Client: The target is a DUF1232 domain-containing protein from Sphingobacteriaceae.

Target sequence: MKKMRWIRAFQLFEQFRNMSVSQKDFDRAEVKAAHLDEKASDFKLLIAMGRDTIAGRYKMNKWNLSVIVGTVVYVLSPLDAIPDVIPVLGWIDDLTIVGYAIGKLSAEMRKYKTFKEKTATSML

Starting minibinder sequence: EDKEEKLEKMEDDLDKLVDLAEKYEKKIKKSGGKNEKDKAAFWALQGHFLITFIILPDFIQNQ

In silico complex, binder last:
Amino acid sequence: MKKMRWIRAFQLFEQFRNMSVSQKDFDRAEVKAAHLDEKASDFKLLIAMGRDTIAGRYKMNKWNLSVIVGTVVYVLSPLDAIPDVIPVLGWIDDLTIVGYAIGKLSAEMRKYKTFKEKTATSML
Amino acid sequence: EDKEEKLEKMEDDLDKLVDLAEKYEKKIKKSGGKNEKDKAAFWALQGHFLITFIILPDFIQNQ
Repeated sequence: MKKMRWIRAFQLFEQFRNMSVSQKDFDRAEVKAAHLDEKASDFKLLIAMGRDTIAGRYKMNKWNLSVIVGTVVYVLSPLDAIPDVIPVLGWIDDLTIVGYAIGKLSAEMRKYKTFKEKTATSML
Repeated sequence: EDKEEKLEKMEDDLDKLVDLAEKYEKKIKKSGGKNEKDKAAFWALQGHFLITFIILPDFIQNQ
């Protein structure tokens, strides 16, 4: 990938990490979580983290929020179901993406569990 | 080796996603944001872009 393409890719990432995800989208993602078996409870925890962050009750860095947002949107909109949007990336299924997100955010998930015990951190 | 092949694949996939993102940005601007199907497709595209971009640094950091 050329240097100019990388600059453009970074610009798009900065733009897209501000994308909108609604509470209805998180509701839909929780329904999908039922199909993830052993990953279901961890994925539901990631969804809860996203809900509380968007609501302003919990604070996490933008990179970690982007992981949650991207994962939720990915699960809700698999490439095969999107009409004519993307003939790209058939190597990652929903279960693999969710597993990646869980592993990437394990430290944040521990911090979120502490937040649930105290609640004071997310008021900012 | 195997990492290099995956990196090339992911870079190619990201490059394709850049092209599609620019295409849909133009389509949405041209319609004034009124085409709901294009907006829904762009929303899905944004999510796939985020995940692909986030995964890629793990491979780049090993260079």

Consultant: All the structures and binding effects we discuss are computed rather than measured.

Client: How does the binder fare with K9N and F49A?

Consultant: Computed binding goes down. In the parent, F49 on the binder's second helix lies against the target's A9, L12, F13 and F16, whereas alanine only grazes F13. K9, on the first helix, has just a faint contact with target W91 to lose. Removing the ring from a hydrophobic patch is the likelier cause, though the edits are not separated.

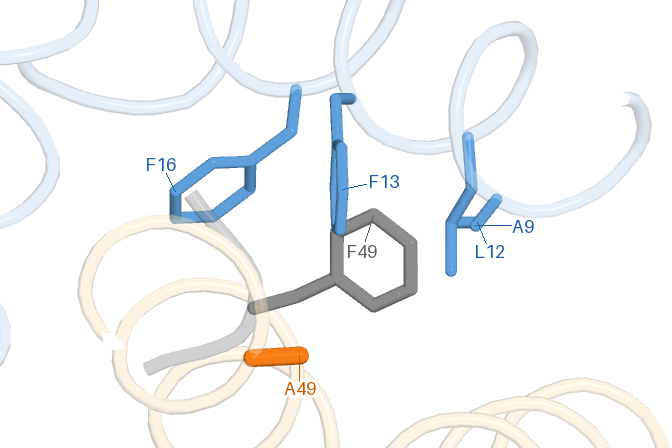
F49A is shown with the old side chain in gray, the new one in orange, and target A9, L12, F13 and F16 in blue. Only one of the repeated predictions is pictured each time, with dashes for its possible hydrogen bonds; the text counts only contacts that most of the models share.

Client: What about M10V with Q46L?

Consultant: This candidate is strongly disfavored by the calculation. The parent's M10 touches target W91, and its Q46 rests against target F16 and M19. The model cannot place the edited binder reliably, so there are no new contacts to explain the loss.

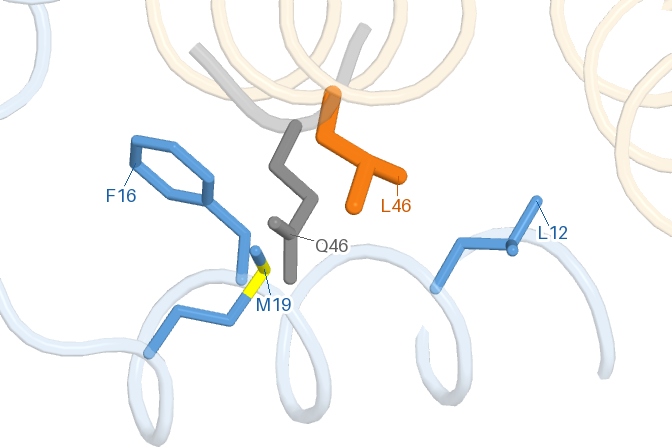
Q46L is shown with target L12, F16 and M19.

Client: And L20I together with I54M?

Consultant: Predicted affinity is lower. Binder residue 20 shifts from the target's V85 and I86 to D84 and V85. M54 keeps the isoleucine's contacts with target F13, W63, S66 and V67, and adds a backbone hydrogen bond with Y100. Elsewhere, binder D13 loses target L89. These mixed changes give no clear reason for the drop.

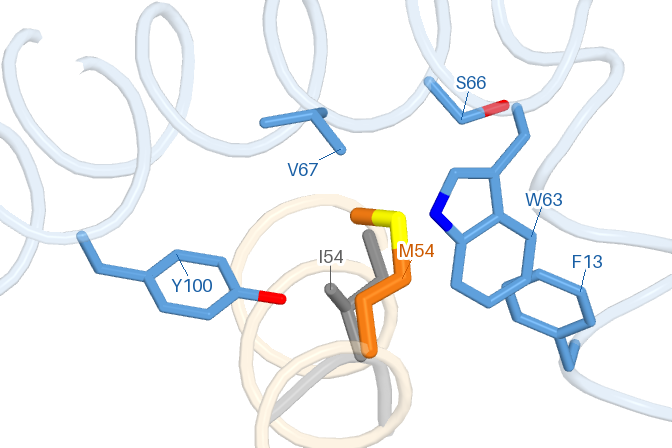
I54M appears among target F13, W63, S66, V67 and Y100.

Client: What happens with A41I and F42Q?

Consultant: The modelled interface deteriorates. On the second helix, I41 reaches target I82, where alanine has no lasting contact, but Q42 gives up the phenylalanine's packing against target F16. The new aliphatic contact may be too little to repay the loss of an aromatic pairing.

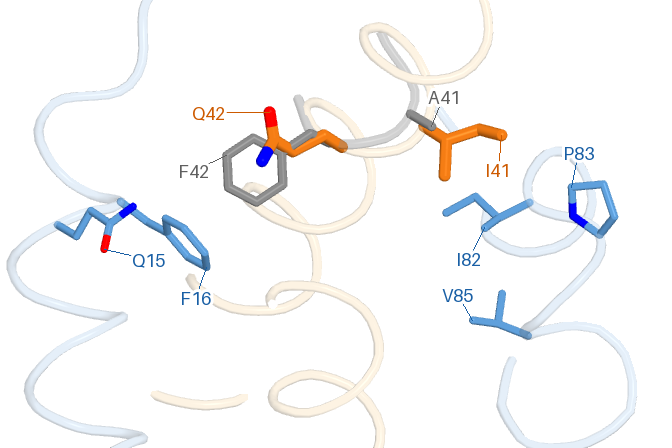
A41I and F42Q are drawn with target Q15, F16, I82, P83 and V85.

Client: Suppose the edits are F42L and A44I.

Consultant: That candidate is far less likely to bind, by the model. In the parent, F42 meets target F16 and the small A44 sits against target I82. No dependable bound arrangement emerges after the edits, so crowding at 44 and the missing ring at 42 are only possible explanations.

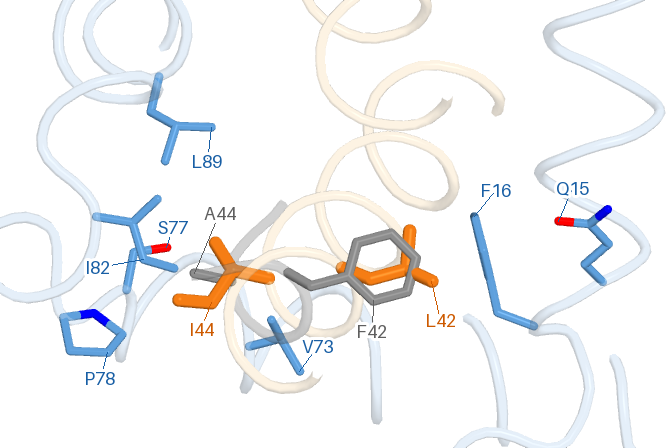
A44I and F42L are shown with target residues including F16, V73, S77 and I82.

Client: What does W43R do on its own?

Consultant: It lowers predicted affinity. The binder's W43 covers target M19, D25, V73 and L76 and hydrogen-bonds to the backbone of S20. Arginine keeps that bond and the V73 contact and forms a salt bridge with D25, but lets go of M19 and L76. Although neighboring contacts also shift, I infer that hydrophobic coverage is worth more here than a charge pair.

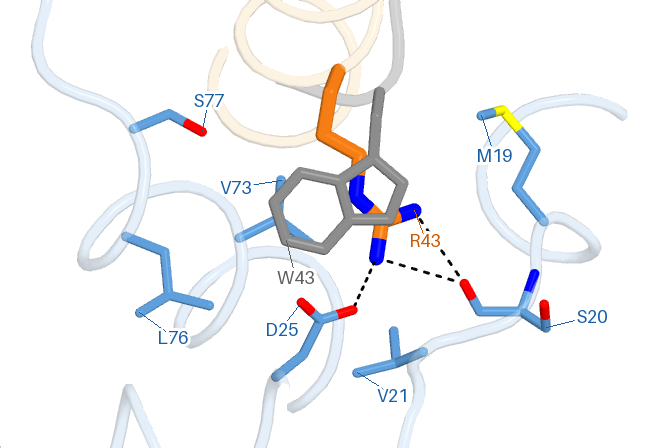
W43R is shown near target M19, S20, D25, V73 and L76.

Client: How do V18I and I51M compare with the parent?

Consultant: The modelled interface improves, and this candidate becomes the parent. On the first helix, I18 meets the same target residues as valine, R5, A9 and L12, with a little more bulk. On the second, M51 keeps target G70, Y74 and I97 and also reaches T71. Binder I54 gains target Y100, while binder L50 loses target M19. Flexible methionine may fit better over the space a glycine leaves on a helix, but either edit could supply the gain.

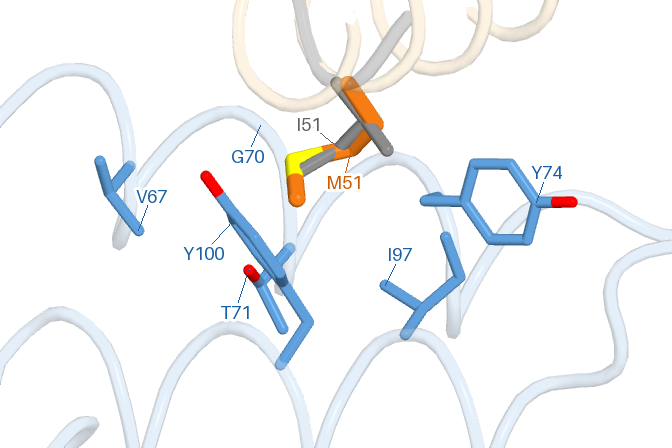
I51M is drawn with target V67, G70, T71, Y74, I97 and Y100.

Client: What comes of W43F with H48R?

Consultant: Computed binding goes up, so both edits are carried forward. F43 retains the target's hydrophobic M19, V73 and L76 and drops the contact with charged D25. The parent's H48 touches target Y74 and I82, while R48 lies against Y74 and L79 and hydrogen-bonds to the backbone of S77. Binder L45 picks up target I82. Arginine's long stem and polar tip plausibly suit this meeting of helix and loop, though its contribution is not isolated.

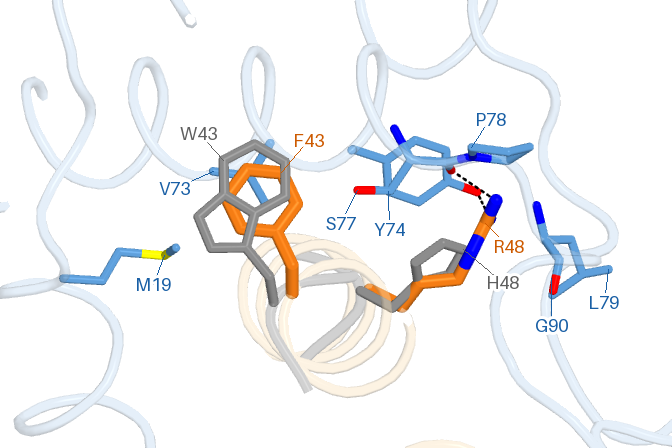
W43F and H48R appear with target M19, V73, Y74, S77 and L79.

Client: Where does D15E leave things?

Consultant: Predicted affinity is about the same, and the parent keeps D15. The aspartate touches target M1 and makes a salt bridge and a backbone hydrogen bond with target R5. Glutamate retains only M1, which suggests that this particular link to R5 adds little.

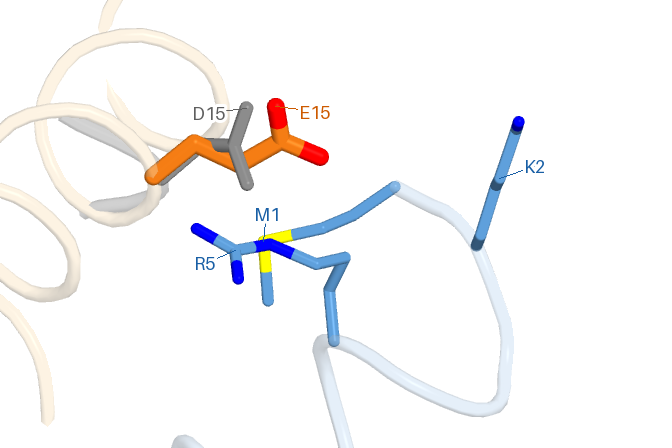
D15E is shown beside target M1, K2 and R5.

Client: And the candidate with E25D and L45W?

Consultant: The calculation disfavors it heavily. The binder's shorter D25 loses the glutamate's hydrogen bond to target Q15. W45 rests on target I82 as leucine does, finding no new partner for its bulk. Contacts along the target's V88 and L89 also rearrange, and binder K9 loses its hydrogen bond there. The large ring may disturb that loop, but the lost Q15 bond could matter too.

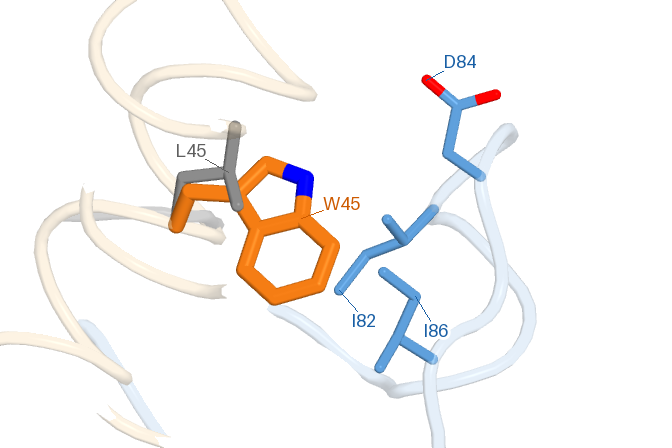
L45W is drawn with target I82, D84 and I86.

Client: What is the result for K9E plus L50Y?

Consultant: Computed binding falls sharply. E9 loses the lysine's hydrogen bond to the backbone of target V88. The parent's L50 nestles among target F13, F16, R17 and G70; tyrosine trades R17 for S66, to which it hydrogen-bonds. A larger, more polar side chain may fit this site poorly, although several first-helix contacts change as well and the blame cannot be divided.

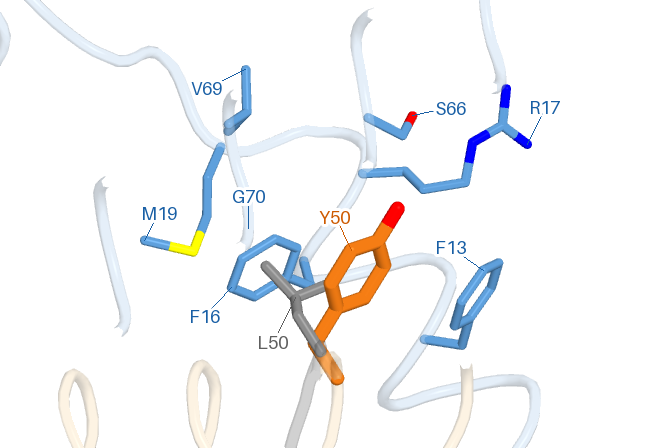
L50Y appears among target F13, F16, R17, S66 and G70.

Client: How about K16R?

Consultant: By the model, it is about as likely to bind as the parent, which stays. The binder's K16 leans on target V88, while arginine only brushes I86. The links from binder K9 to target V88 and from binder D13 to target L89 also disappear, so these loop contacts seem dispensable.

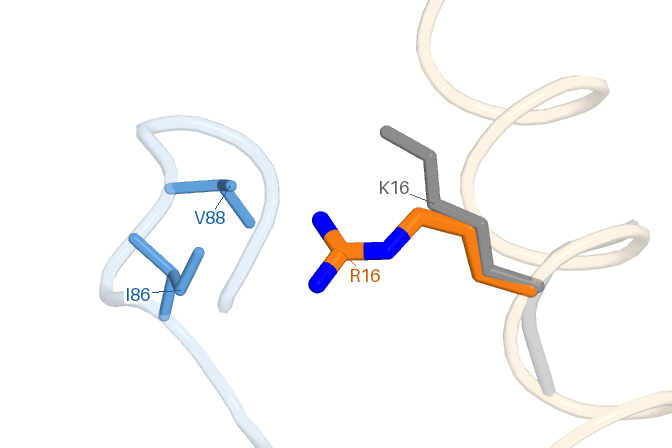
K16R is shown with target I86 and V88.

Client: What do R48V and L50A do together?

Consultant: They make the candidate much less likely to bind, by the model, which finds no trustworthy placement for it. Valine cannot form the arginine's side-chain hydrogen bond to target S77, and alanine offers far less surface than leucine to target F13 and F16. That reasoning rests on the parent's contacts alone.

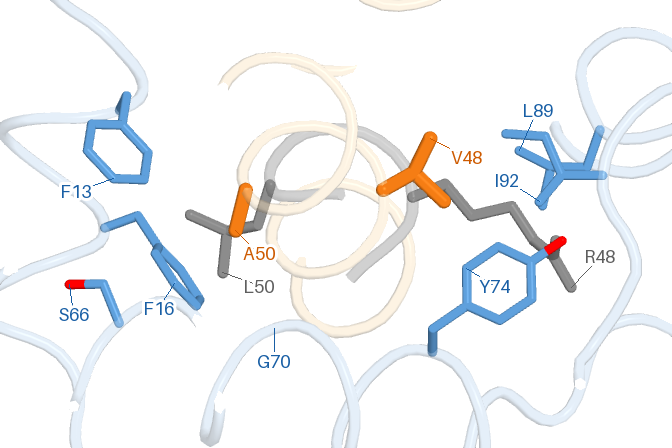
L50A and R48V are drawn with target residues including F13, F16, G70 and Y74.

Client: And L50S paired with D58F?

Consultant: Predicted affinity is far lower. S50 keeps only target F13, losing F16, R17 and G70. Near the end of the second helix, F58 still touches target Y100 and K104, but lacks the aspartate's hydrogen bond to the former and salt bridge to the latter. An underfilled hydrophobic site and the lost polar pairing could both contribute.

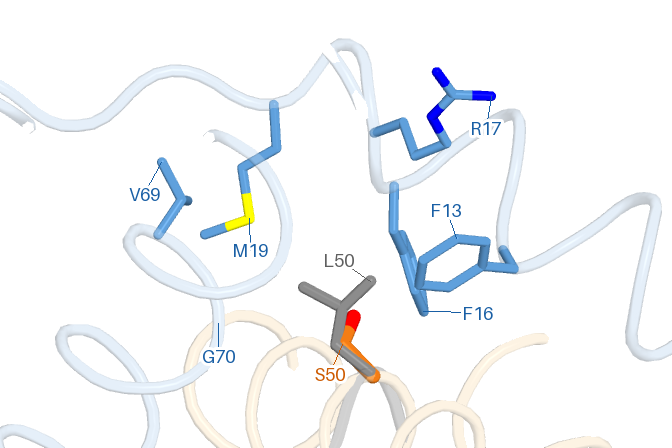
L50S is shown among target F13, F16, R17, M19, V69 and G70.

Client: What is the effect of P57M?

Consultant: It is favored by the calculation and joins the parent. Proline makes no persistent contact with the target, whereas methionine reaches the target's W6 and W63. Binder I60 also gains W6, as binder L14 loses it. Packing against the tryptophans is a plausible source of the gain, and removing a proline may also steady this end of the helix.

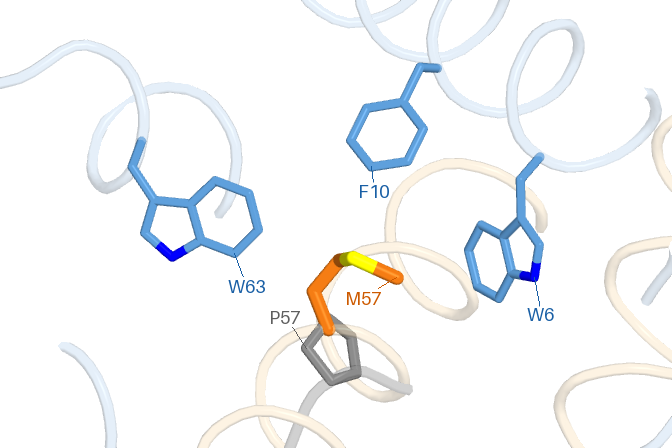
P57M appears with target W6, F10 and W63.

Client: What about M57F at that same position?

Consultant: Computed binding is essentially unchanged, so M57 stays. Phenylalanine keeps target W63 and exchanges W6 for F10, while binder F53 picks up target W6. This aromatic patch appears to accept either hydrophobic side chain.

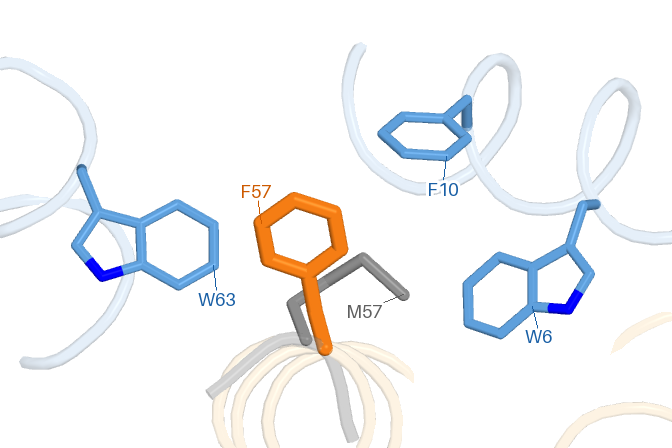
M57F is drawn beside target W6, F10 and W63.

Client: How does F42Y come out?

Consultant: The modelled interface neither improves nor deteriorates appreciably, and the parent keeps F42. Tyrosine preserves the ring's contact with target F16 and adds a hydrogen bond to target Q15. That bond may merely replace ones both groups would make with water.

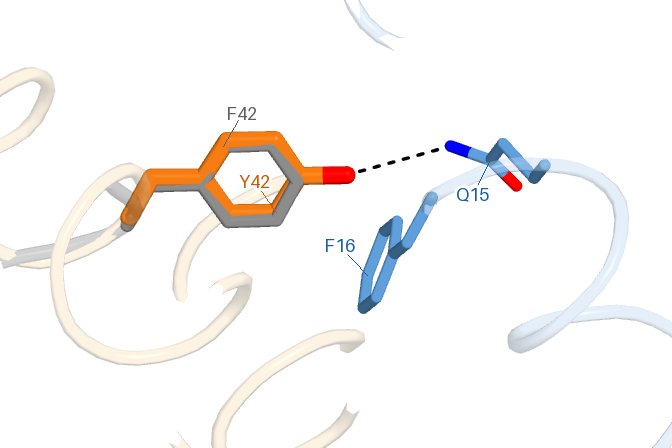
F42Y is shown with target Q15 and F16.

Client: And F43L?

Consultant: Predicted affinity holds about level, and the edit is not kept. Phenylalanine touches target M19, V73 and L76, while leucine retains only V73; elsewhere, binder L14 regains target W6. So a ring seems optional at 43. Since leucine also gives up M19 and L76, arginine's earlier penalty may owe more to its charge in a greasy site than to those lost contacts.

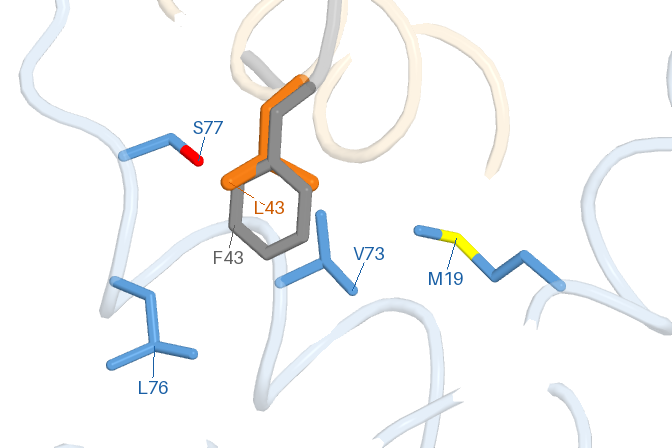
F43L appears near target M19, V73, L76 and S77.

Client: Which design is best overall?

Consultant: It is the one carrying V18I, W43F, H48R, I51M and P57M. Its predicted affinity is far higher than the starting design's, and its interface is modelled with confidence.

Final sequence: EDKEEKLEKMEDDLDKLIDLAEKYEKKIKKSGGKNEKDKAAFFALQGRFLMTFIILMDFIQNQ

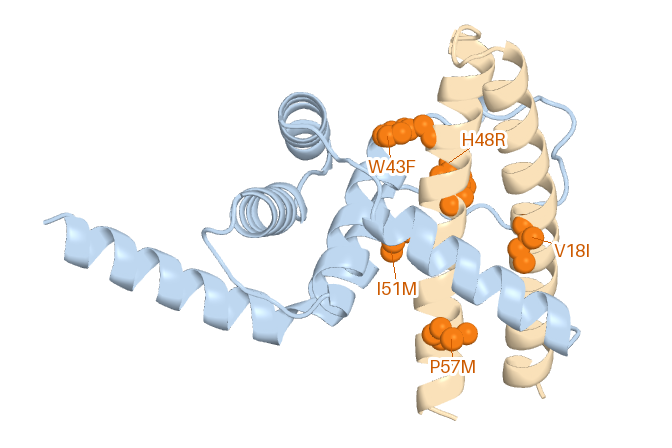
The whole final complex is shown with the target in pale blue, the binder in pale orange, and side chains that differ from the start as orange spheres.

Client: What does this target want from a binder?

Consultant: The predictions favor a largely hydrophobic second helix laid across the target's helices. At its center, binder F49, L50 and F53 cover the patch around target F13, with I54 extending to target W63. Around that core, they favor an aromatic ring at binder 42 against target F16, a hydrophobic residue at 43 against target V73, and methionine or phenylalanine at 57 against target W63. Of the gains, only P57M is traced to a single edit. Binder I18 with M51, and F43 with R48, are favored as pairs.

Among polar contacts, the best modelled design keeps binder D58 with target Y100 and K104, and binder E25 with target Q15, though neither is tested alone. Binder positions 15 and 16 tolerate conservative edits, and an added hydrogen bond does not reliably raise computed binding.

The predictions argue against arginine at binder 43. With less certainty, because those edits come in pairs, they also argue against shrinking F49, replacing L50 with a small or polar residue, adding bulk at 44 or 45, and combining M10V with Q46L.